Client: Which surface does this minibinder cover on its target, a YdhG-like domain-containing protein from the Bacteroidota/Chlorobiota group?

Target: MMSYFKCEIFSQKLYPKLISGSIKSMKKTTTKLSDKELVTAHIQNLESGLQKVIEAIRQSILSTDKEIGERIKWNNPSFYYTGEMKEFDPKEFKRELIIMNLFKNRIMLVFPSGAKVNDKSGLLEGEYKDGRRITVFKDIEDFKAKEKQLKKIIKDWLKLIEK

Starting binder: MFEEIVSTLTYFLSRKDYNAVQEVAFFVYEDKGVSKEDIARAMEAARRRVREERGIEDEEEEAEFALFLKAALAAVELYEREQ

Computed backbone of the complex, before any changes:
Amino acid sequence: MMSYFKCEIFSQKLYPKLISGSIKSMKKTTTKLSDKELVTAHIQNLESGLQKVIEAIRQSILSTDKEIGERIKWNNPSFYYTGEMKEFDPKEFKRELIIMNLFKNRIMLVFPSGAKVNDKSGLLEGEYKDGRRITVFKDIEDFKAKEKQLKKIIKDWLKLIEK
Amino acid sequence: MFEEIVSTLTYFLSRKDYNAVQEVAFFVYEDKGVSKEDIARAMEAARRRVREERGIEDEEEEAEFALFLKAALAAVELYEREQ
Repeated sequence: MMSYFKCEIFSQKLYPKLISGSIKSMKKTTTKLSDKELVTAHIQNLESGLQKVIEAIRQSILSTDKEIGERIKWNNPSFYYTGEMKEFDPKEFKRELIIMNLFKNRIMLVFPSGAKVNDKSGLLEGEYKDGRRITVFKDIEDFKAKEKQLKKIIKDWLKLIEK
Repeated sequence: MFEEIVSTLTYFLSRKDYNAVQEVAFFVYEDKGVSKEDIARAMEAARRRVREERGIEDEEEEAEFALFLKAALAAVELYEREQ
């Protein structure tokens, strides 16, 4: 039985996405989709004004190095290092480069280990003790203005990978 | 209300419905006036409850939940700053 609080959430805000999100994640296709196909499908389900900028960011990240892979994390596109790497404690998330958080159509990129990068551009924000950093783009023009800094951060992060 | 928030967050987090977790956090902040500090406490309680319900010691998943919840709270804070 759904609690009173859960009923209130569904009734007051009409969060079809809360219900639809769960249903969509349980889609009944028997075909196993690749990570690339899952990210593509996710972007196609975004609001139309967001689709172009997220695709542009996706391609910019992937084009920075051939050992950058993509997958879905936190119900959003994410990017990780696919190459050879020294053995590590899985809790350290050493492969994770960027996880997107598109809550309320905000273009936020989370860098789980962003504190390791010596970012002189100021693109990485936050002073989080767990080492994560974030950056936010307002729109495609803001992204294009900051794209060089983003790519440099990614390249610097890749240089820190221990093999 | 705190228990209801924790129960709802636990429900969605255990299903890895990360979008729903963020929607709940935003809803209680904006519509119910719950402080960010209390939301953080509720998120931590939910994370612990999910661990207890599973009886599984998947340390990677536990660390992933902890990281996600902190990022979700940061997203609410960023939205507030832009108001």

Consultant: Binder helix 4 crosses strands and loops around target W74, F93 and R132. Helix 2 meets target N75 and F103 and, with helix 1, the target's N-terminal region. All structures and binding outcomes here are computed, not measured.

Client: What does F27Y/A74K do?

Consultant: Computed binding goes down sharply. Binder F27 originally rests against target I9 and K13, while A74 grazes target Y128. The mutant cannot be placed reliably, so its contacts offer no explanation.

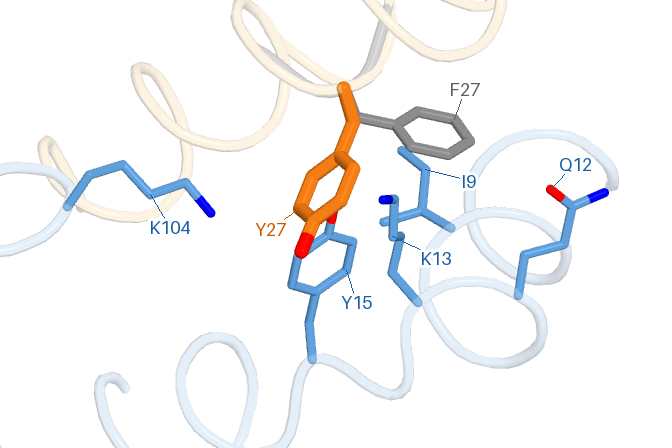
F27Y overlaid on the earlier pose near target I9 and K13, with the old side chain gray, the new orange and target residues blue. In every panel, a dashed line is a polar contact in that particular model; the description keeps to bonds found in a majority of the models.

Client: And D31M/E60D?

Consultant: It underperforms badly in silico. Binder D31 skims target K13, and E60 lies against target P90 and F93. Aspartate may be too short there, but no dependable pose emerges.

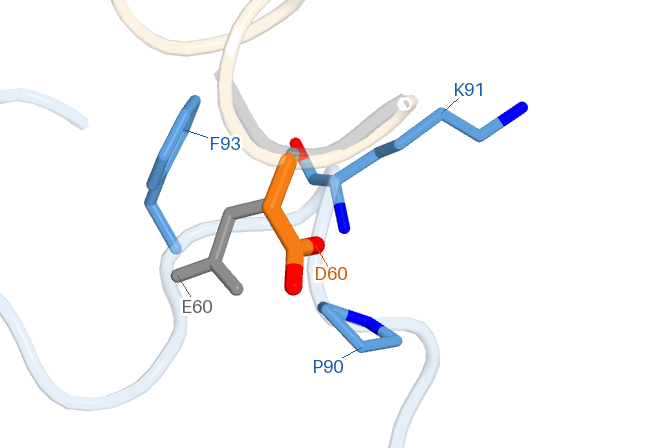
E60D overlaid on the earlier pose beside target P90, K91 and F93.

Client: What about F27H/F68M/K70E?

Consultant: Expect a much weaker binder. H27 trades target I9 and K13 for F5, M68 still meets target W74, and E70 swaps a salt bridge with target D130 for one with R132. Lost contacts with target K73 and N75 may outweigh that pairing.

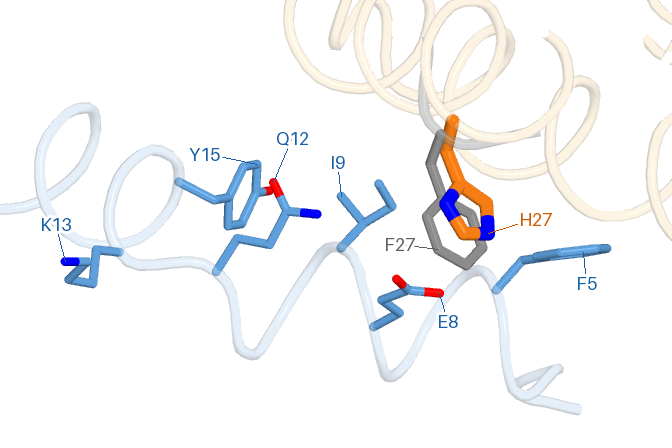
F27H with target F5, I9 and K13.

Client: How does K16S/E64V fare?

Consultant: It is predicted to weaken binding greatly. S16 loses a faint contact with target N75. V64 touches target W74 but cannot keep glutamate's salt bridge to K73, a plausible cost. Backbone hydrogen bonds to target N75 also vanish.

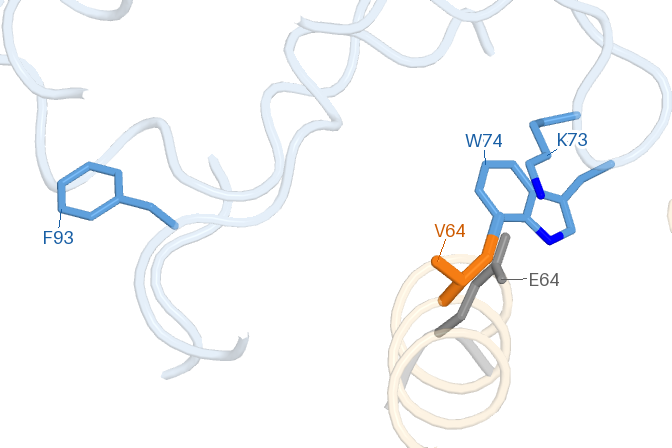
E64V with target K73, W74 and F93.

Client: And K70M/L78M?

Consultant: Computed binding goes down. M70 stays against target R132 without the D130 salt bridge, and M78 moves from target R106 toward M108 and I134. Backbone bonds to target N75 again disappear, which may matter more.

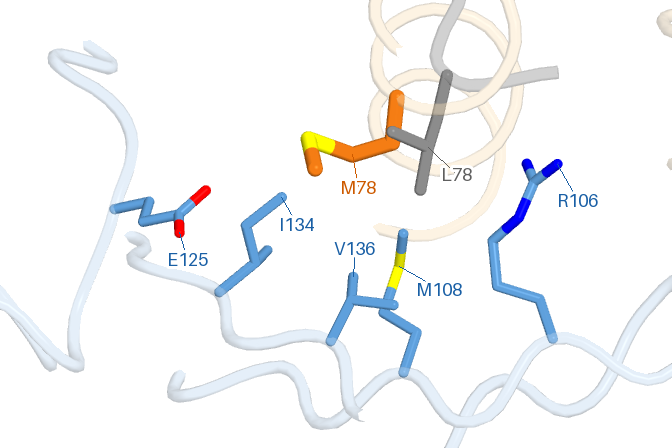
L78M with target R106, M108, I134 and V136.

Client: What happens with R15F/V24F/F68L?

Consultant: The mutant underperforms heavily in silico, with no trustworthy pose. Binder R15 and V24 have no lasting target contact beforehand, whereas F68 leans on target W74. Losing that aromatic pairing could hurt, but nothing isolates it.

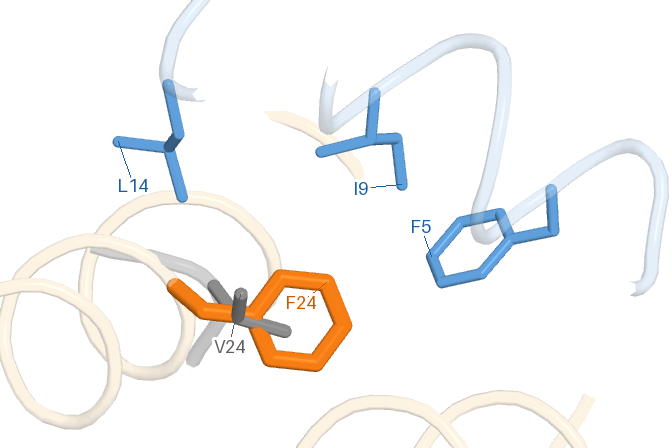
V24F with target F5, I9 and L14.

Client: How about F27M/K70A?

Consultant: This is predicted to strengthen binding and becomes the best design so far. Flexible, nonpolar M27 reaches target L14 instead of I9 and K13, perhaps fitting better than a ring. A70 gives up the salt bridge to target D130 but keeps the backbone bond to R132. Binder E64 also gains a hydrogen bond to target W74.

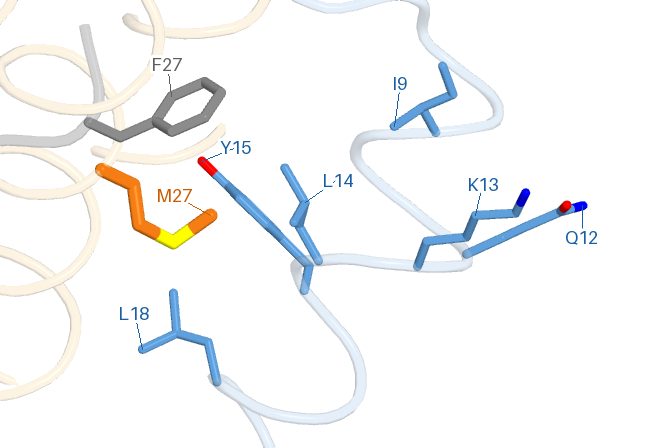
F27M with target I9, K13 and L14.

Client: Building on that, E23L/A63G?

Consultant: Computed binding falls steeply, and the pose moves. L23 meets target I9, Q12 and F103, losing the salt bridge to K104. G63 withdraws from target K91 and F93, and glycine may destabilize helix 4. M27 loses target L14 too.

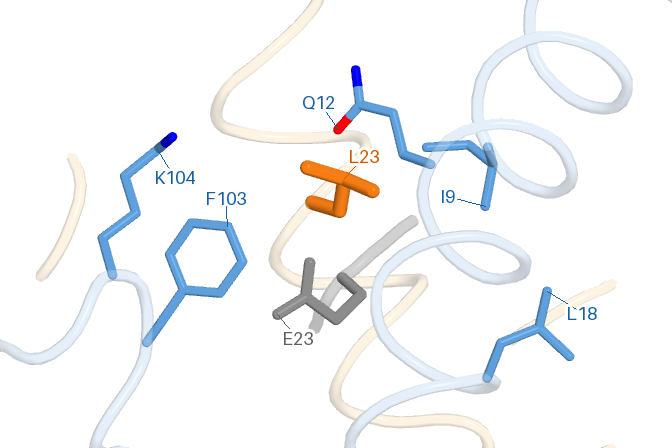
E23L with target I9, Q12, F103 and K104.

Client: And E4D/A20K?

Consultant: It is expected to be a weaker binder. D4 leaves a glancing contact with target F10 for S3 and F5, and position 20 brushes target Y15 instead of L18. The binder repositions, possibly at the cost of E23's lost contacts with target L18 and K104.

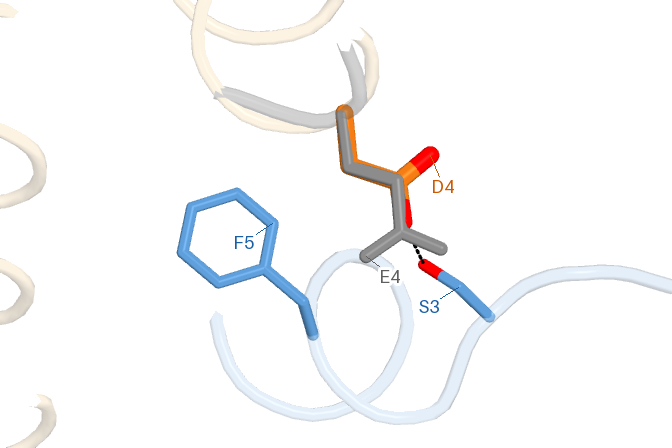
E4D near target S3 and F5, with the old binder overlaid on the new pose.

Client: What of A20H/V24Y/L78E?

Consultant: It is predicted to weaken binding substantially. E78 replaces a backbone bond to target R106 with a salt bridge, but H20 and Y24 lose their predecessors' light touch on target L18. Their bulk may displace helix 2, since the pose changes and M27 leaves target L14.

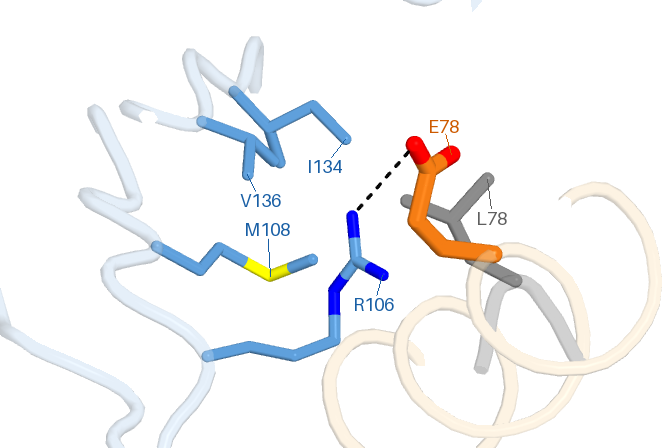
L78E with target R106, M108, I134 and V136.

Client: And D17I/F68I?

Consultant: Computed binding drops a long way, and no credible pose remains. Binder D17, in a loop, had only fleeting contact with target S22 and N75. Suspicion again falls on removing F68's ring from target W74, though neither substitution is tested alone.

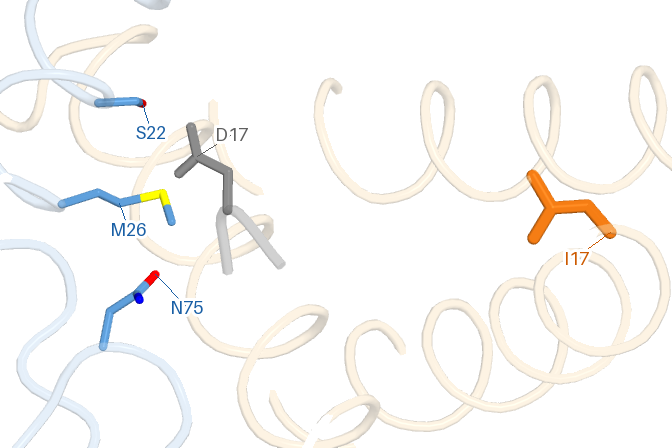
D17I overlaid on the earlier pose near target S22, M26 and N75.

Client: What does M1L/E59Q give?

Consultant: It underperforms in silico. L1 drops a marginal contact with target M2, and Q59 stays against target K91 without its charge. Binder Y79 loses target F103, but these small changes don't clearly explain the result.

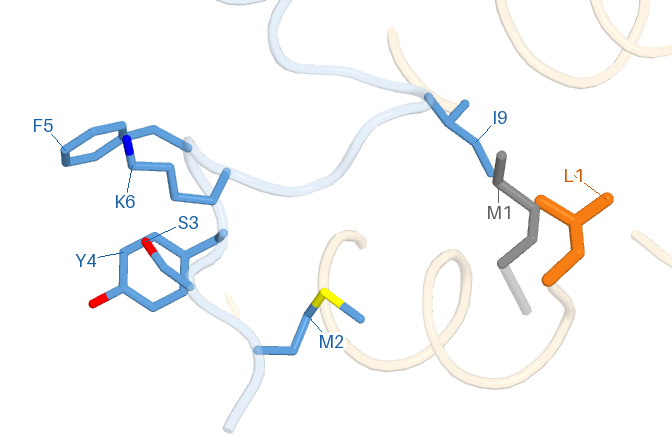
M1L with target M2, S3 and F5.

Client: And M1Q/E4M?

Consultant: Weaker binding is expected. Q1 lets go of target M2, which M4 takes up after leaving F10. The binder settles differently, and E23 loses target L18, so this terminal contact apparently doesn't compensate.

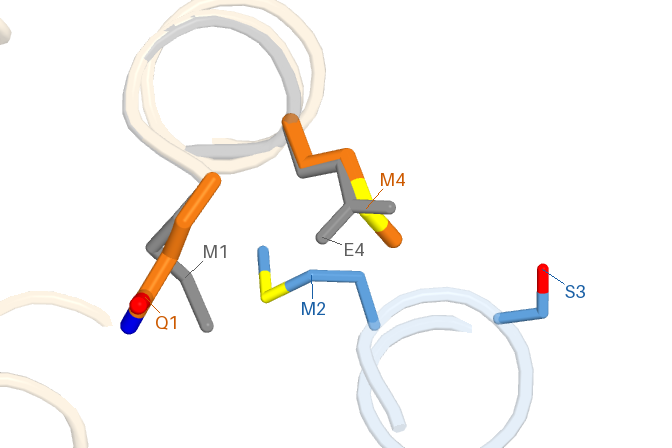
E4M and M1Q near target M2 and S3, with the old binder overlaid on the new pose.

Client: How does V24L/E64D/A74D fare?

Consultant: It outperforms in silico and is now the best design so far. L24 reaches target L14, where valine only grazed L18. D64 releases target F93 but holds K73 and W74. D74 keeps target Y128 and adds M108 and a salt bridge to R132. Better hydrophobic fit and charge pairing probably both help, even though binder E23 loses its bridge to target K104.

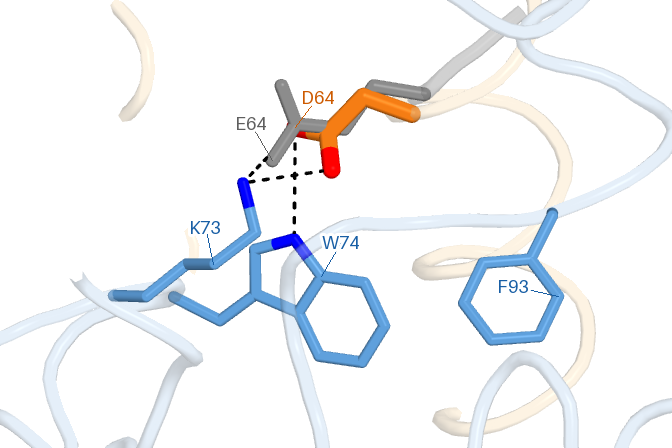
E64D with target K73, W74 and F93.

Client: From there, E23Q/E59D?

Consultant: Computed binding is essentially unchanged, so neither substitution is kept. Q23 exchanges faint contacts with target L18 and F103 for I9 and a hydrogen bond to Q12. D59 newly touches target K91. Extra contacts need not improve a prediction.

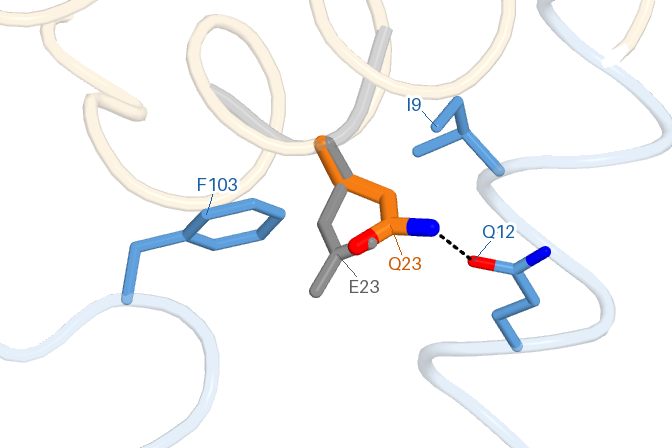
E23Q near target I9, Q12 and F103, with the old binder overlaid on the new pose.

Client: And Q22I/A70Q/A71F?

Consultant: The mutant is predicted to weaken binding. I22 keeps target F103 but cannot hydrogen-bond to N101 as glutamine does. Q70 tightens a loose contact with target R132 into a hydrogen bond. F71 spreads beyond target W74 and V110 to I99, M100 and N101, possibly crowding the site, since D64 loses its bond to target W74.

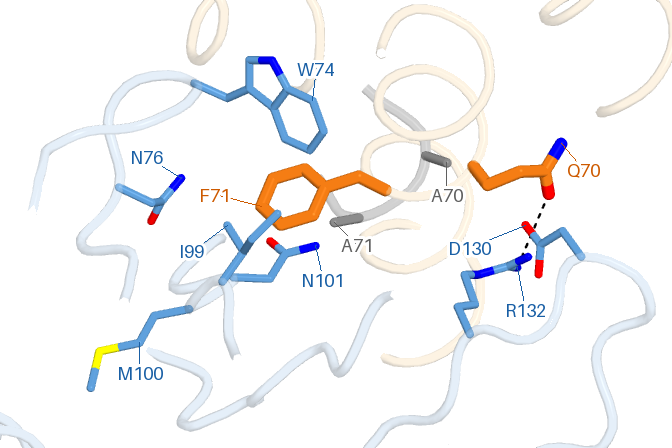
A71F and A70Q with target W74, I99, N101 and R132.

Client: What about F12E/K16R/L24D?

Consultant: Computed binding declines. E12 abandons target Y15, R16 skims target N75 as lysine does, and D24 leaves target L14 to brush K13. Putting acids in place of hydrophobic contacts is the likely cost.

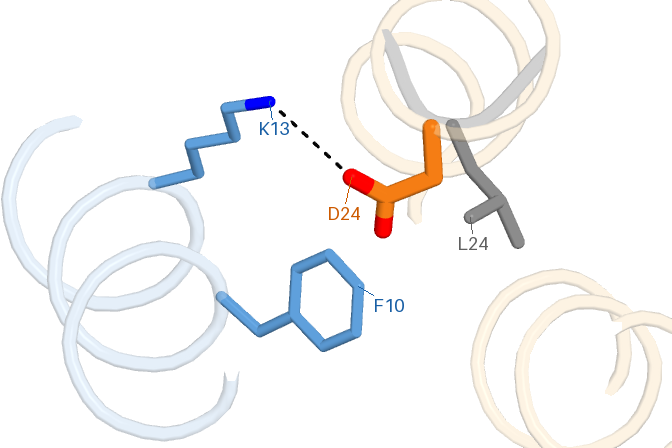
L24D with target F10 and K13.

Client: Which design is best overall?

Consultant: The one combining F27M/K70A with V24L/E64D/A74D. It is expected to be a far stronger binder than the start, and its modelled interface is confident.

Final binder: MFEEIVSTLTYFLSRKDYNAVQELAFMVYEDKGVSKEDIARAMEAARRRVREERGIEDEEEEADFALFLAAALDAVELYEREQ

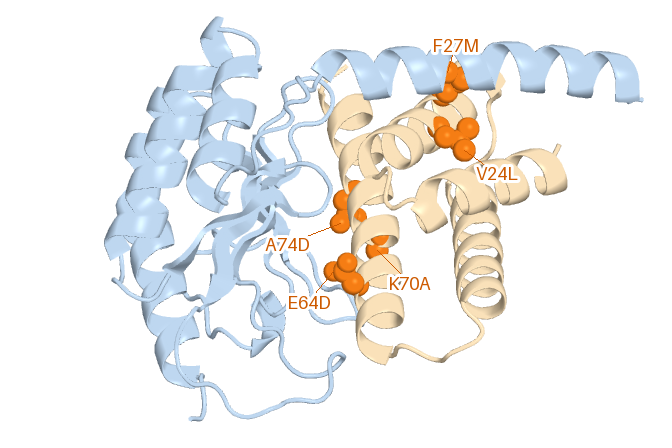
The final complex, with the target pale blue, the binder pale orange and substituted side chains as orange spheres.

Client: So what does this target want?

Consultant: The predictions favor medium-sized nonpolar side chains, binder L24 and M27, against target L14, with binder F12 on target Y15. Around target W74 they favor binder L67, aromatic F68 and small A71, with alanine also at 70. Binder acids at 64, 74 and 82 pair with target K73, R132 and R106. Binder Q22 hydrogen-bonds to target N101, the backbone at binder 18 and 19 holds target N75, and binder L78 covers target M108 and V136.

They disfavor mutants with rings or an acid at binder 24, polar rings at 27, glycine at 63, valine at 64, lysine at 74, or replacements for F68. Every substitution comes with others, so these preferences remain inferences.